The surface this binder covered was a long, mostly helical stretch of a DUF2730 family protein from Nitratireductor. Two helical segments, joined by a short loop, offered leucines, methionines and isoleucines flanked by charged side chains. The binder was an 80-residue, three-helix miniprotein that met this surface mainly through its first and third helices.

The target: MDLQPIVPWLSAAALIISLGTSVSTLLTSGAKQNAKKIADLDESSKGLESRVQELETEMRHMPDKDAVHRLELTLKDMSAEIMKIGTSADQSARTTARVEAYLLEQKKSRA

The starting design, which served as the first working design: SPSDEEIDKKVLEAILELLEKALKKIKASDDIKEIKAILKELKAEVEELKKLAKSPQVKKFIRLIIKTLEQMIKVLEAAS

In silico complex, binder last:
């Protein structure tokens, strides 16, 4: 069996498969990064809510409630400002993921 | 000499003043990197003030404030 006429076709096939794998990996890596960013934002935001709830609980045991109450209100306001940023970033990540999915669909249609 | 309760009250009031000043800067900023820097500096200042606190209850409460600031920084890291 002579393999010499087959080698150019195998090389071309390997190149096409390698390019397809590389493109798929790149697009999948982008989708995984968006999903990770959304998950990290969700986890971080829930962590912040939990820390604020711990503060509220501990405040009830403090002897100087006026100073502690003002501290809690200030921290809640700070938390709200940070959460606005997190919500904006989450929405942006979700929009990016939808745009990338649309572009991936377009590339599949052309292939 | 001031009692432990008076010292703790002054520590909490100093932390409150630092938080209020930082909050004004955060509300005035539109730069995540600047807000992160404000929070990191604030955390360091609160850590120094914690060393002055006397009662275990107040120290625990200040530790929770520090953890909350750390969590705010983590949200900004995830957002950037």

Every structure and outcome I'll describe was computed by a prediction model rather than measured. Changes always refer to binder residues.

## Variant 1

Swapping in A79I left the binder predicted to bind much like the working design. The alanine had only grazed the target, whereas isoleucine rested against target I85 and A89. That extra nonpolar contact brought no clear benefit, so alanine stayed.

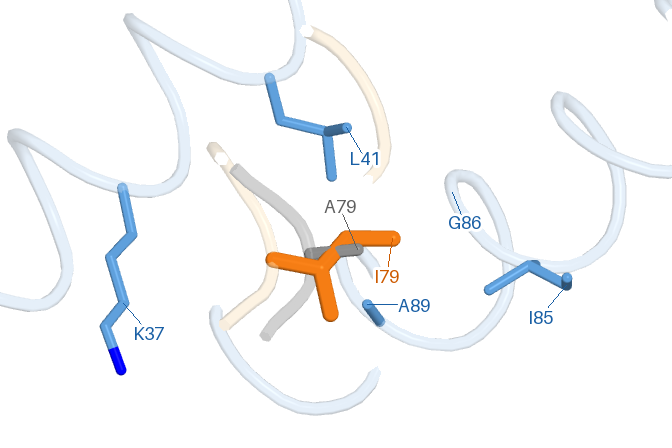
A79I near target K37, L41, I85 and A89, with the old side chain gray, the new one orange and target residues blue. The close-ups each come from a single predicted structure, whose polar contacts are dashed; the discussion ignores those that don't recur across predictions.

## Variant 2

With F61K+V75A in place, the binder appeared to fall far short of the working design, and the model found no convincing complex. F61 had nestled among target L55, M59, M62, V68 and L71, and V75 against target L48 and I82. Adding a charge to one greasy patch while shrinking the other's partner plausibly undermined both.

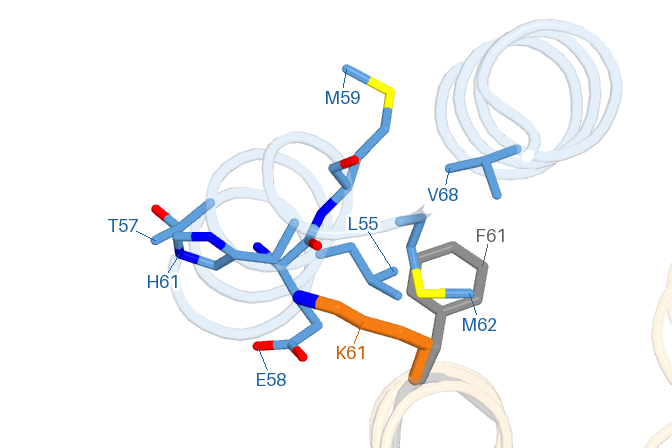
F61K, laid onto the earlier design's pose, with target L55, M59, M62 and V68.

## Variant 3

I'd call L23N a predicted winner for binding. Leucine had lain against target D77 and M78. Asparagine kept the methionine contact and hydrogen-bonded to the aspartate, probably a better match for a charged neighbour. This became the working design.

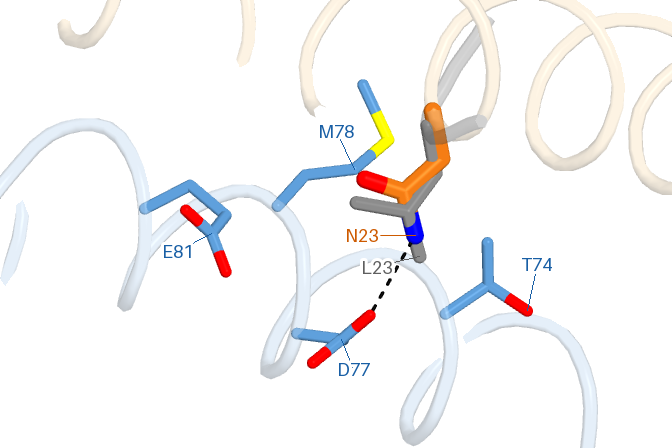
L23N with target T74, D77, M78 and E81.

## Variant 4

For Q57R+Q71A, modelled binding improved. Arginine lay along target H61 and M62, where glutamine had hardly reached. Alanine at 71 gave up a hydrogen bond to the target's S44 backbone but still touched its L48, and the binder's A79 backbone gained a bond to target K37. Either change could have been responsible, and both went forward.

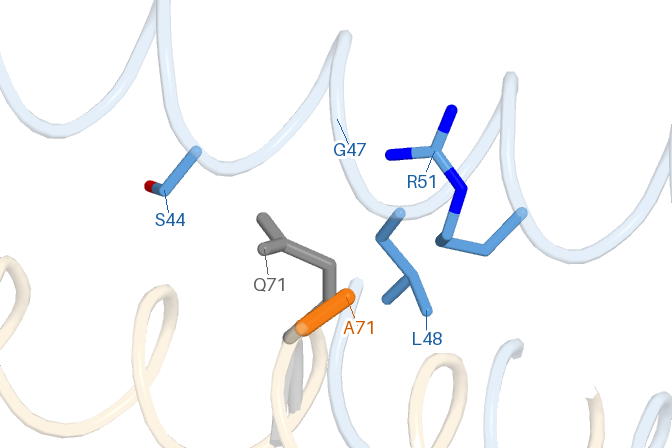
Q71A with target S44, G47, L48 and R51.

## Variant 5

Per the model, binding after K60Y+A71S moved sharply downward. Tyrosine still touched target E58 but lost lysine's salt bridge, while serine brought a hydroxyl up to target L48. Either the missing charge pair or the added polarity could have hurt.

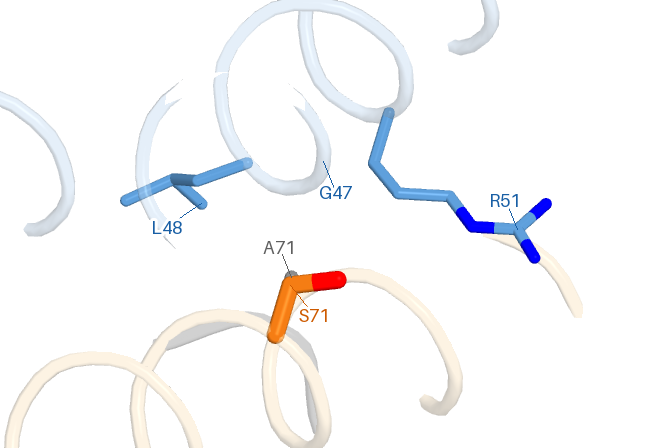
A71S with target G47, L48 and R51.

## Variant 6

The binder was altered by K9L+A78K, and its predicted grip loosened greatly, leaving no reliable placement. K9 had merely brushed target D64, but A78 had sat against target D40 and L41. I suspect lysine was too long there, even with an acid nearby.

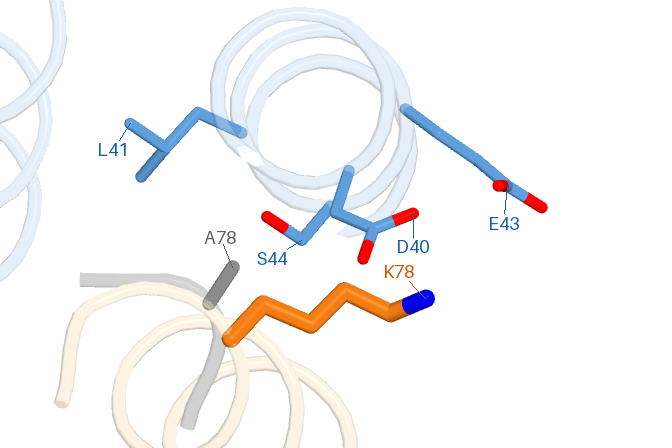
A78K, laid onto the earlier design's pose, with target D40, L41, E43 and S44.

## Variant 7

Swapping in L64K+K67E+T68L gave a stronger predicted binder. Lysine at 64 turned a leucine contact with target E54 into a salt bridge. Leucine at 68 reached target R51, V52 and L75, where threonine had touched L55. These gains may have outweighed E67's like charge beside target E54 and the loss of the backbone bond to target K37. All three were kept.

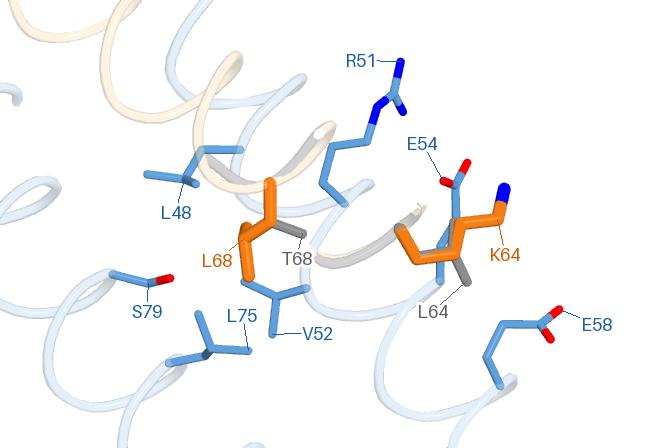
T68L and L64K with target R51, V52, E54, E58 and L75.

## Variant 8

With L16I+R57K+A71I in place, the binder appeared to badly underperform the working design, and its position became uncertain. L16 had leaned on target R70 and L71, R57 had paired with target E58, and A71 had fitted against target L48 and R51. Crowding by the branched isoleucine at 71 was one possible cause.

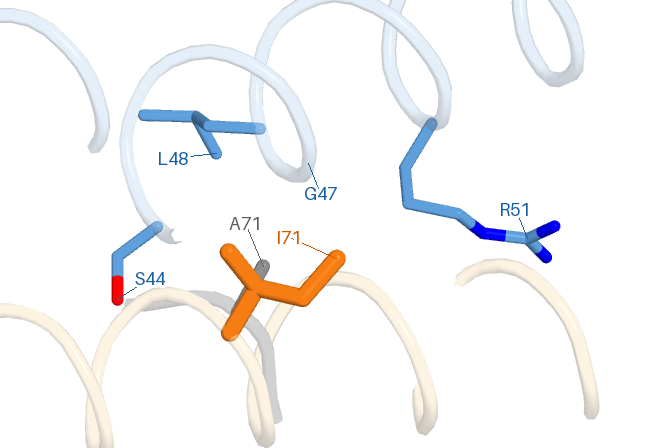
A71I with target S44, G47, L48 and R51.

## Variant 9

I'd call A71M+L76S a heavy loser for predicted binding. Methionine extended the contact to target S44 and G47, but serine all but abandoned leucine's hold on target I82 and I85. The binder's E20 and R57 also lost salt bridges. Stripping that nonpolar patch probably hurt, and the bulkier 71 may have too.

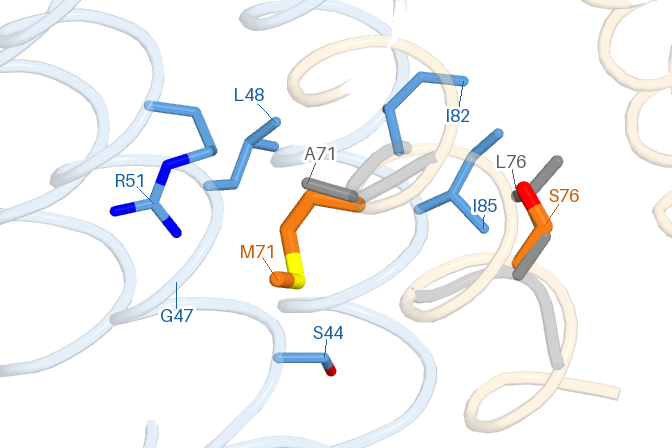
A71M and L76S with target S44, G47, L48, R51, I82 and I85.

## Variant 10

For I32V+A71L, modelled binding deteriorated severely. Valine scarcely reached target I85, which isoleucine had covered. Leucine at 71 kept target L48 but lost R51, and the binder's L68 came away from target R51 and V52, as though the larger residue had nudged the helix aside.

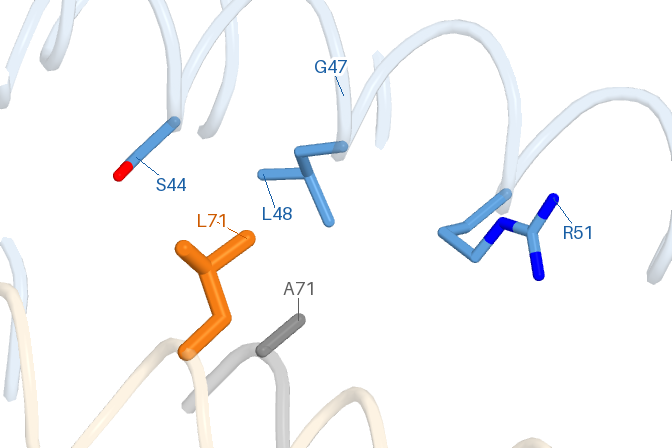
A71L with target S44, G47, L48 and R51.

## Variant 11

Per the model, binding after F61W moved downward. Tryptophan reached target L71 but lost M59, and the binder's R57 and K60 lost contacts with target E58. The larger ring apparently disturbed a site that phenylalanine already filled well.

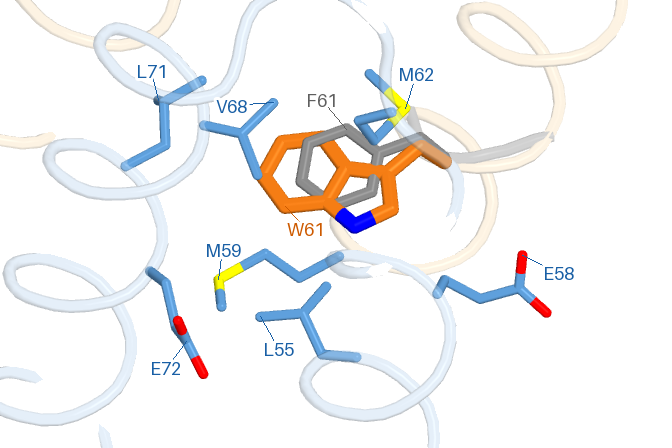
F61W with target L55, E58, M59, M62, V68 and L71.

## Variant 12

The binder was altered by N23D+K27R, and its predicted grip became far looser. Aspartate replaced the hydrogen bond to target D77 with a like-charge encounter. Arginine preserved lysine's salt bridge to that residue but lost touch with target E81. Repulsion between the acids seemed the likelier culprit.

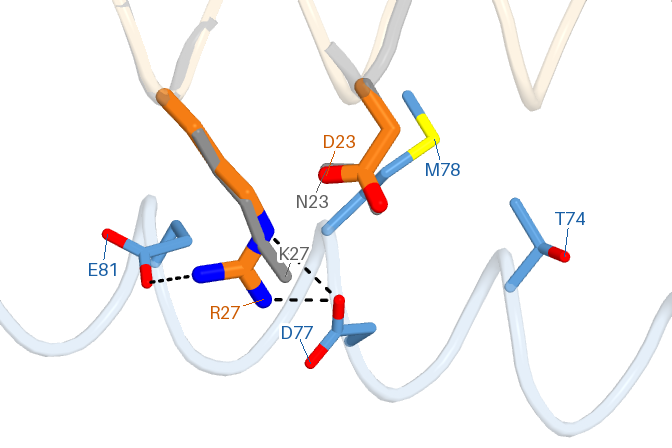
N23D and K27R with target D77, M78 and E81.

## Variant 13

Swapping in E67D+L69K produced a weaker predicted binder. The shorter acid withdrew from target E54, which ought to have helped, but lysine now pressed on target M78, which leucine had only skimmed. That charge in a nonpolar setting may have been costly, and the binder's E20 and R57 lost salt bridges too.

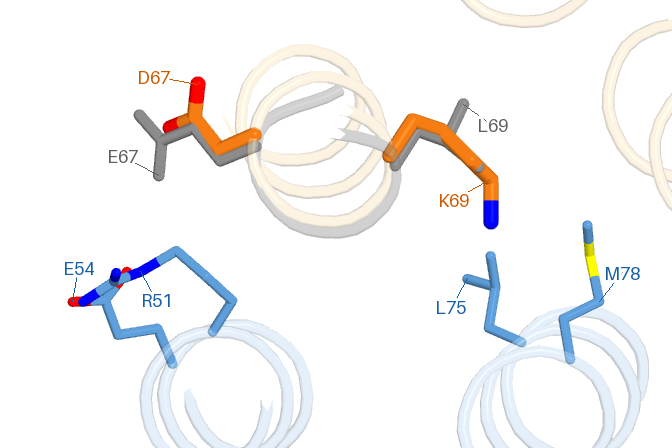
E67D and L69K with target R51, E54, L75 and M78.

## Variant 14

With I32V+L68M in place, the binder appeared to underperform the working design. Methionine kept leucine's partners, target R51, V52 and L75, while valine again slipped off target I85. The shortened 32 was the visible loss, though methionine's flexibility could also have mattered.

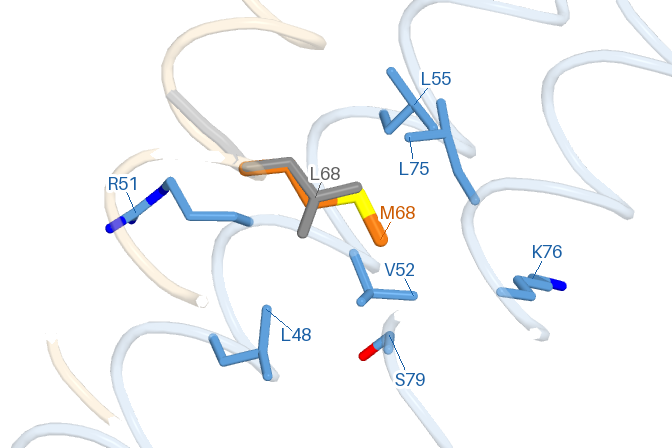
L68M with target R51, V52, L55 and L75.

## Variant 15

I'd call E13D+V58T a predicted winner. Aspartate came just within reach of target A67, and threonine, like valine, only brushed target M62. The binder's R57 traded its salt bridge with target E58 for a hydrogen bond to the target's H61 backbone. These contacts didn't readily explain the gain. Both changes joined the working design.

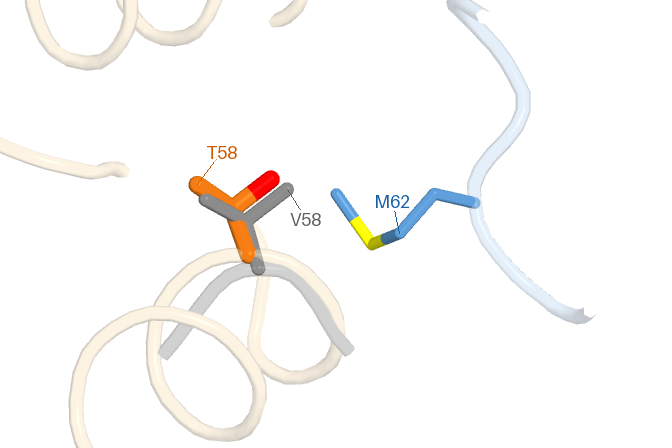
V58T with target M62.

## Variant 16

For L16W+M72Y, modelled binding stayed about the same. Both aromatics kept the old partners and added hydrogen bonds, tryptophan to target T74 and tyrosine to target S79 and nearby backbone. However, the binder's I15 left target L71, and its L68 left target V52. Gains and losses may have cancelled, and neither change was kept.

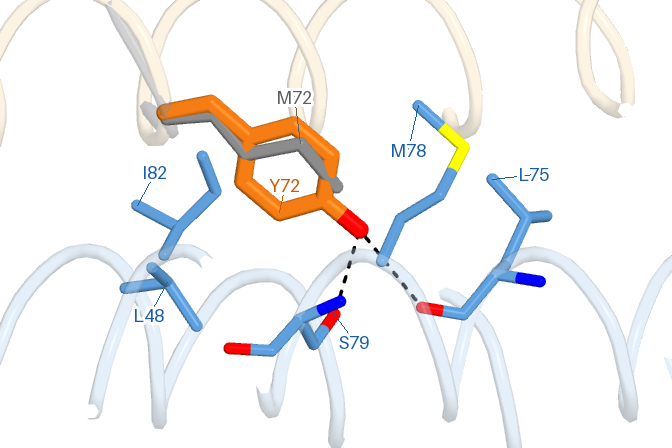
M72Y with target L48, L75, M78, S79 and I82.

## Variant 17

Per the model, binding after L39Q+R57L+A79I moved downward. Glutamine loosened the contact with target I82, and leucine at 57 could not make arginine's bond to the target's H61 backbone. Isoleucine reached target I85, G86 and A89, while the binder's L76 lost I85. Since A79I alone had been neutral earlier, I lean toward blaming the other two.

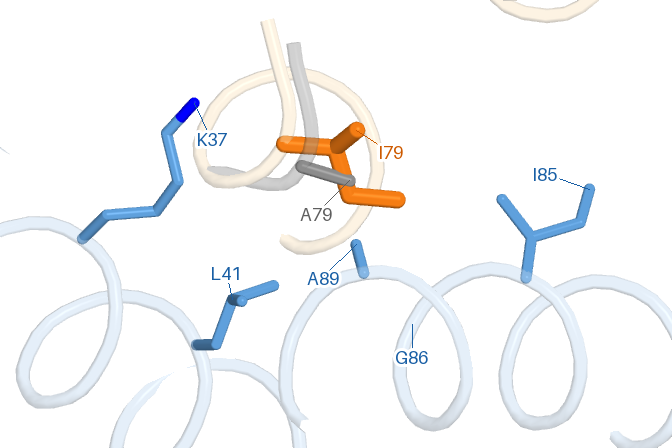
A79I with target K37, L41, I85, G86 and A89.

## Variant 18

The binder was altered by N23F, and its predicted grip loosened. The ring spread over target D77, M78 and E81 but forfeited the hydrogen bond, and the binder's K27 lost its hold on both acids. As with the original leucine, a greasy side chain seemed less suitable here than asparagine.

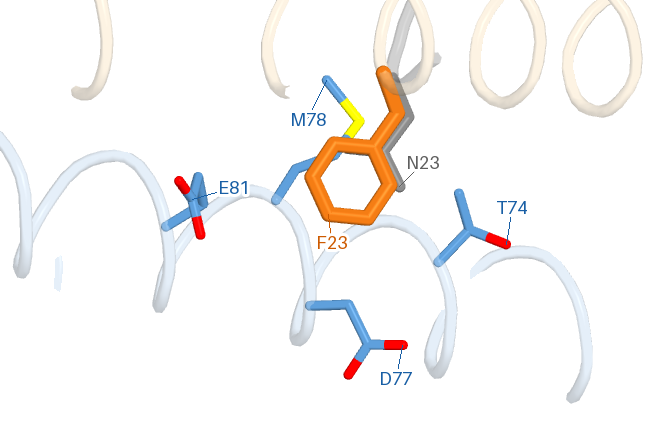
N23F with target T74, D77, M78 and E81.

## Variant 19

Swapping in K9R+L76Y gave a far weaker predicted binder, with no trustworthy docking arrangement. K9 had been peripheral, whereas L76 had fitted against target I82 and I85. Tyrosine may have been too large for that spot, though it was never tried alone.

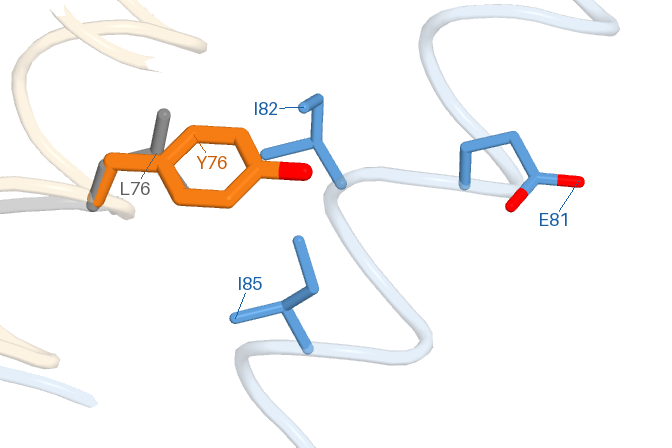
L76Y, laid onto the earlier design's pose, with target E81, I82 and I85.

## The final design and its target

The best design overall was variant 15, carrying E13D+L23N+Q57R+V58T+L64K+K67E+T68L+Q71A. It was predicted to bind far better than the start, with a confidently modelled interface.

Its sequence: SPSDEEIDKKVLDAILELLEKANKKIKASDDIKEIKAILKELKAEVEELKKLAKSPRTKKFIRKIIELLEAMIKVLEAAS

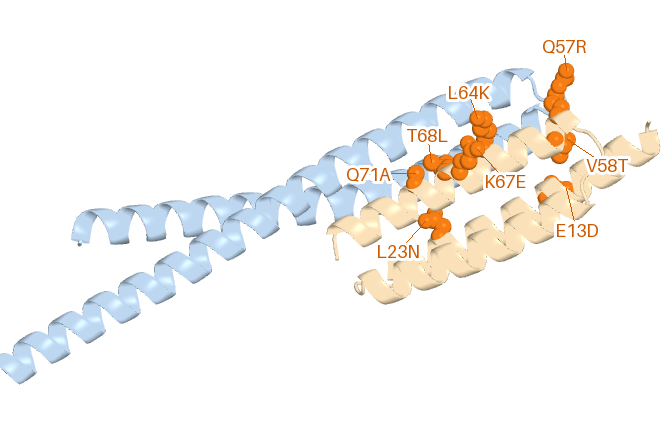
The whole final complex, with the target pale blue, the binder pale orange and side chains that differ from the start as orange spheres.

So what did this target want? The predictions favored a well-fitted nonpolar core. The binder's F61 sat among target L55, M59, M62 and V68, and its L68 against target V52 and L75. Binder M72, V75 and L76 converged on target I82, with I32 covering target I85. On the first helix, L12, I15, L16 and L19 covered target L71, L75 and M78.

Along the edges, the predictions favored polar partners: a neutral amide at binder 23 and lysine at 27 for target D77, lysines at 60 and 64 for target E58 and E54, and arginine at 57 beside target H61. Alanine was the favored choice at binder 71 and 78.

They argued against an acid or a greasy residue at 23, a larger ring or a charge at 61, bulk at 71 or 78, shortening 32, and serine or tyrosine at 76. Only L23N, N23F, F61W and A79I were tried alone, so the remaining preferences were inferred from combinations and from the modelled contacts.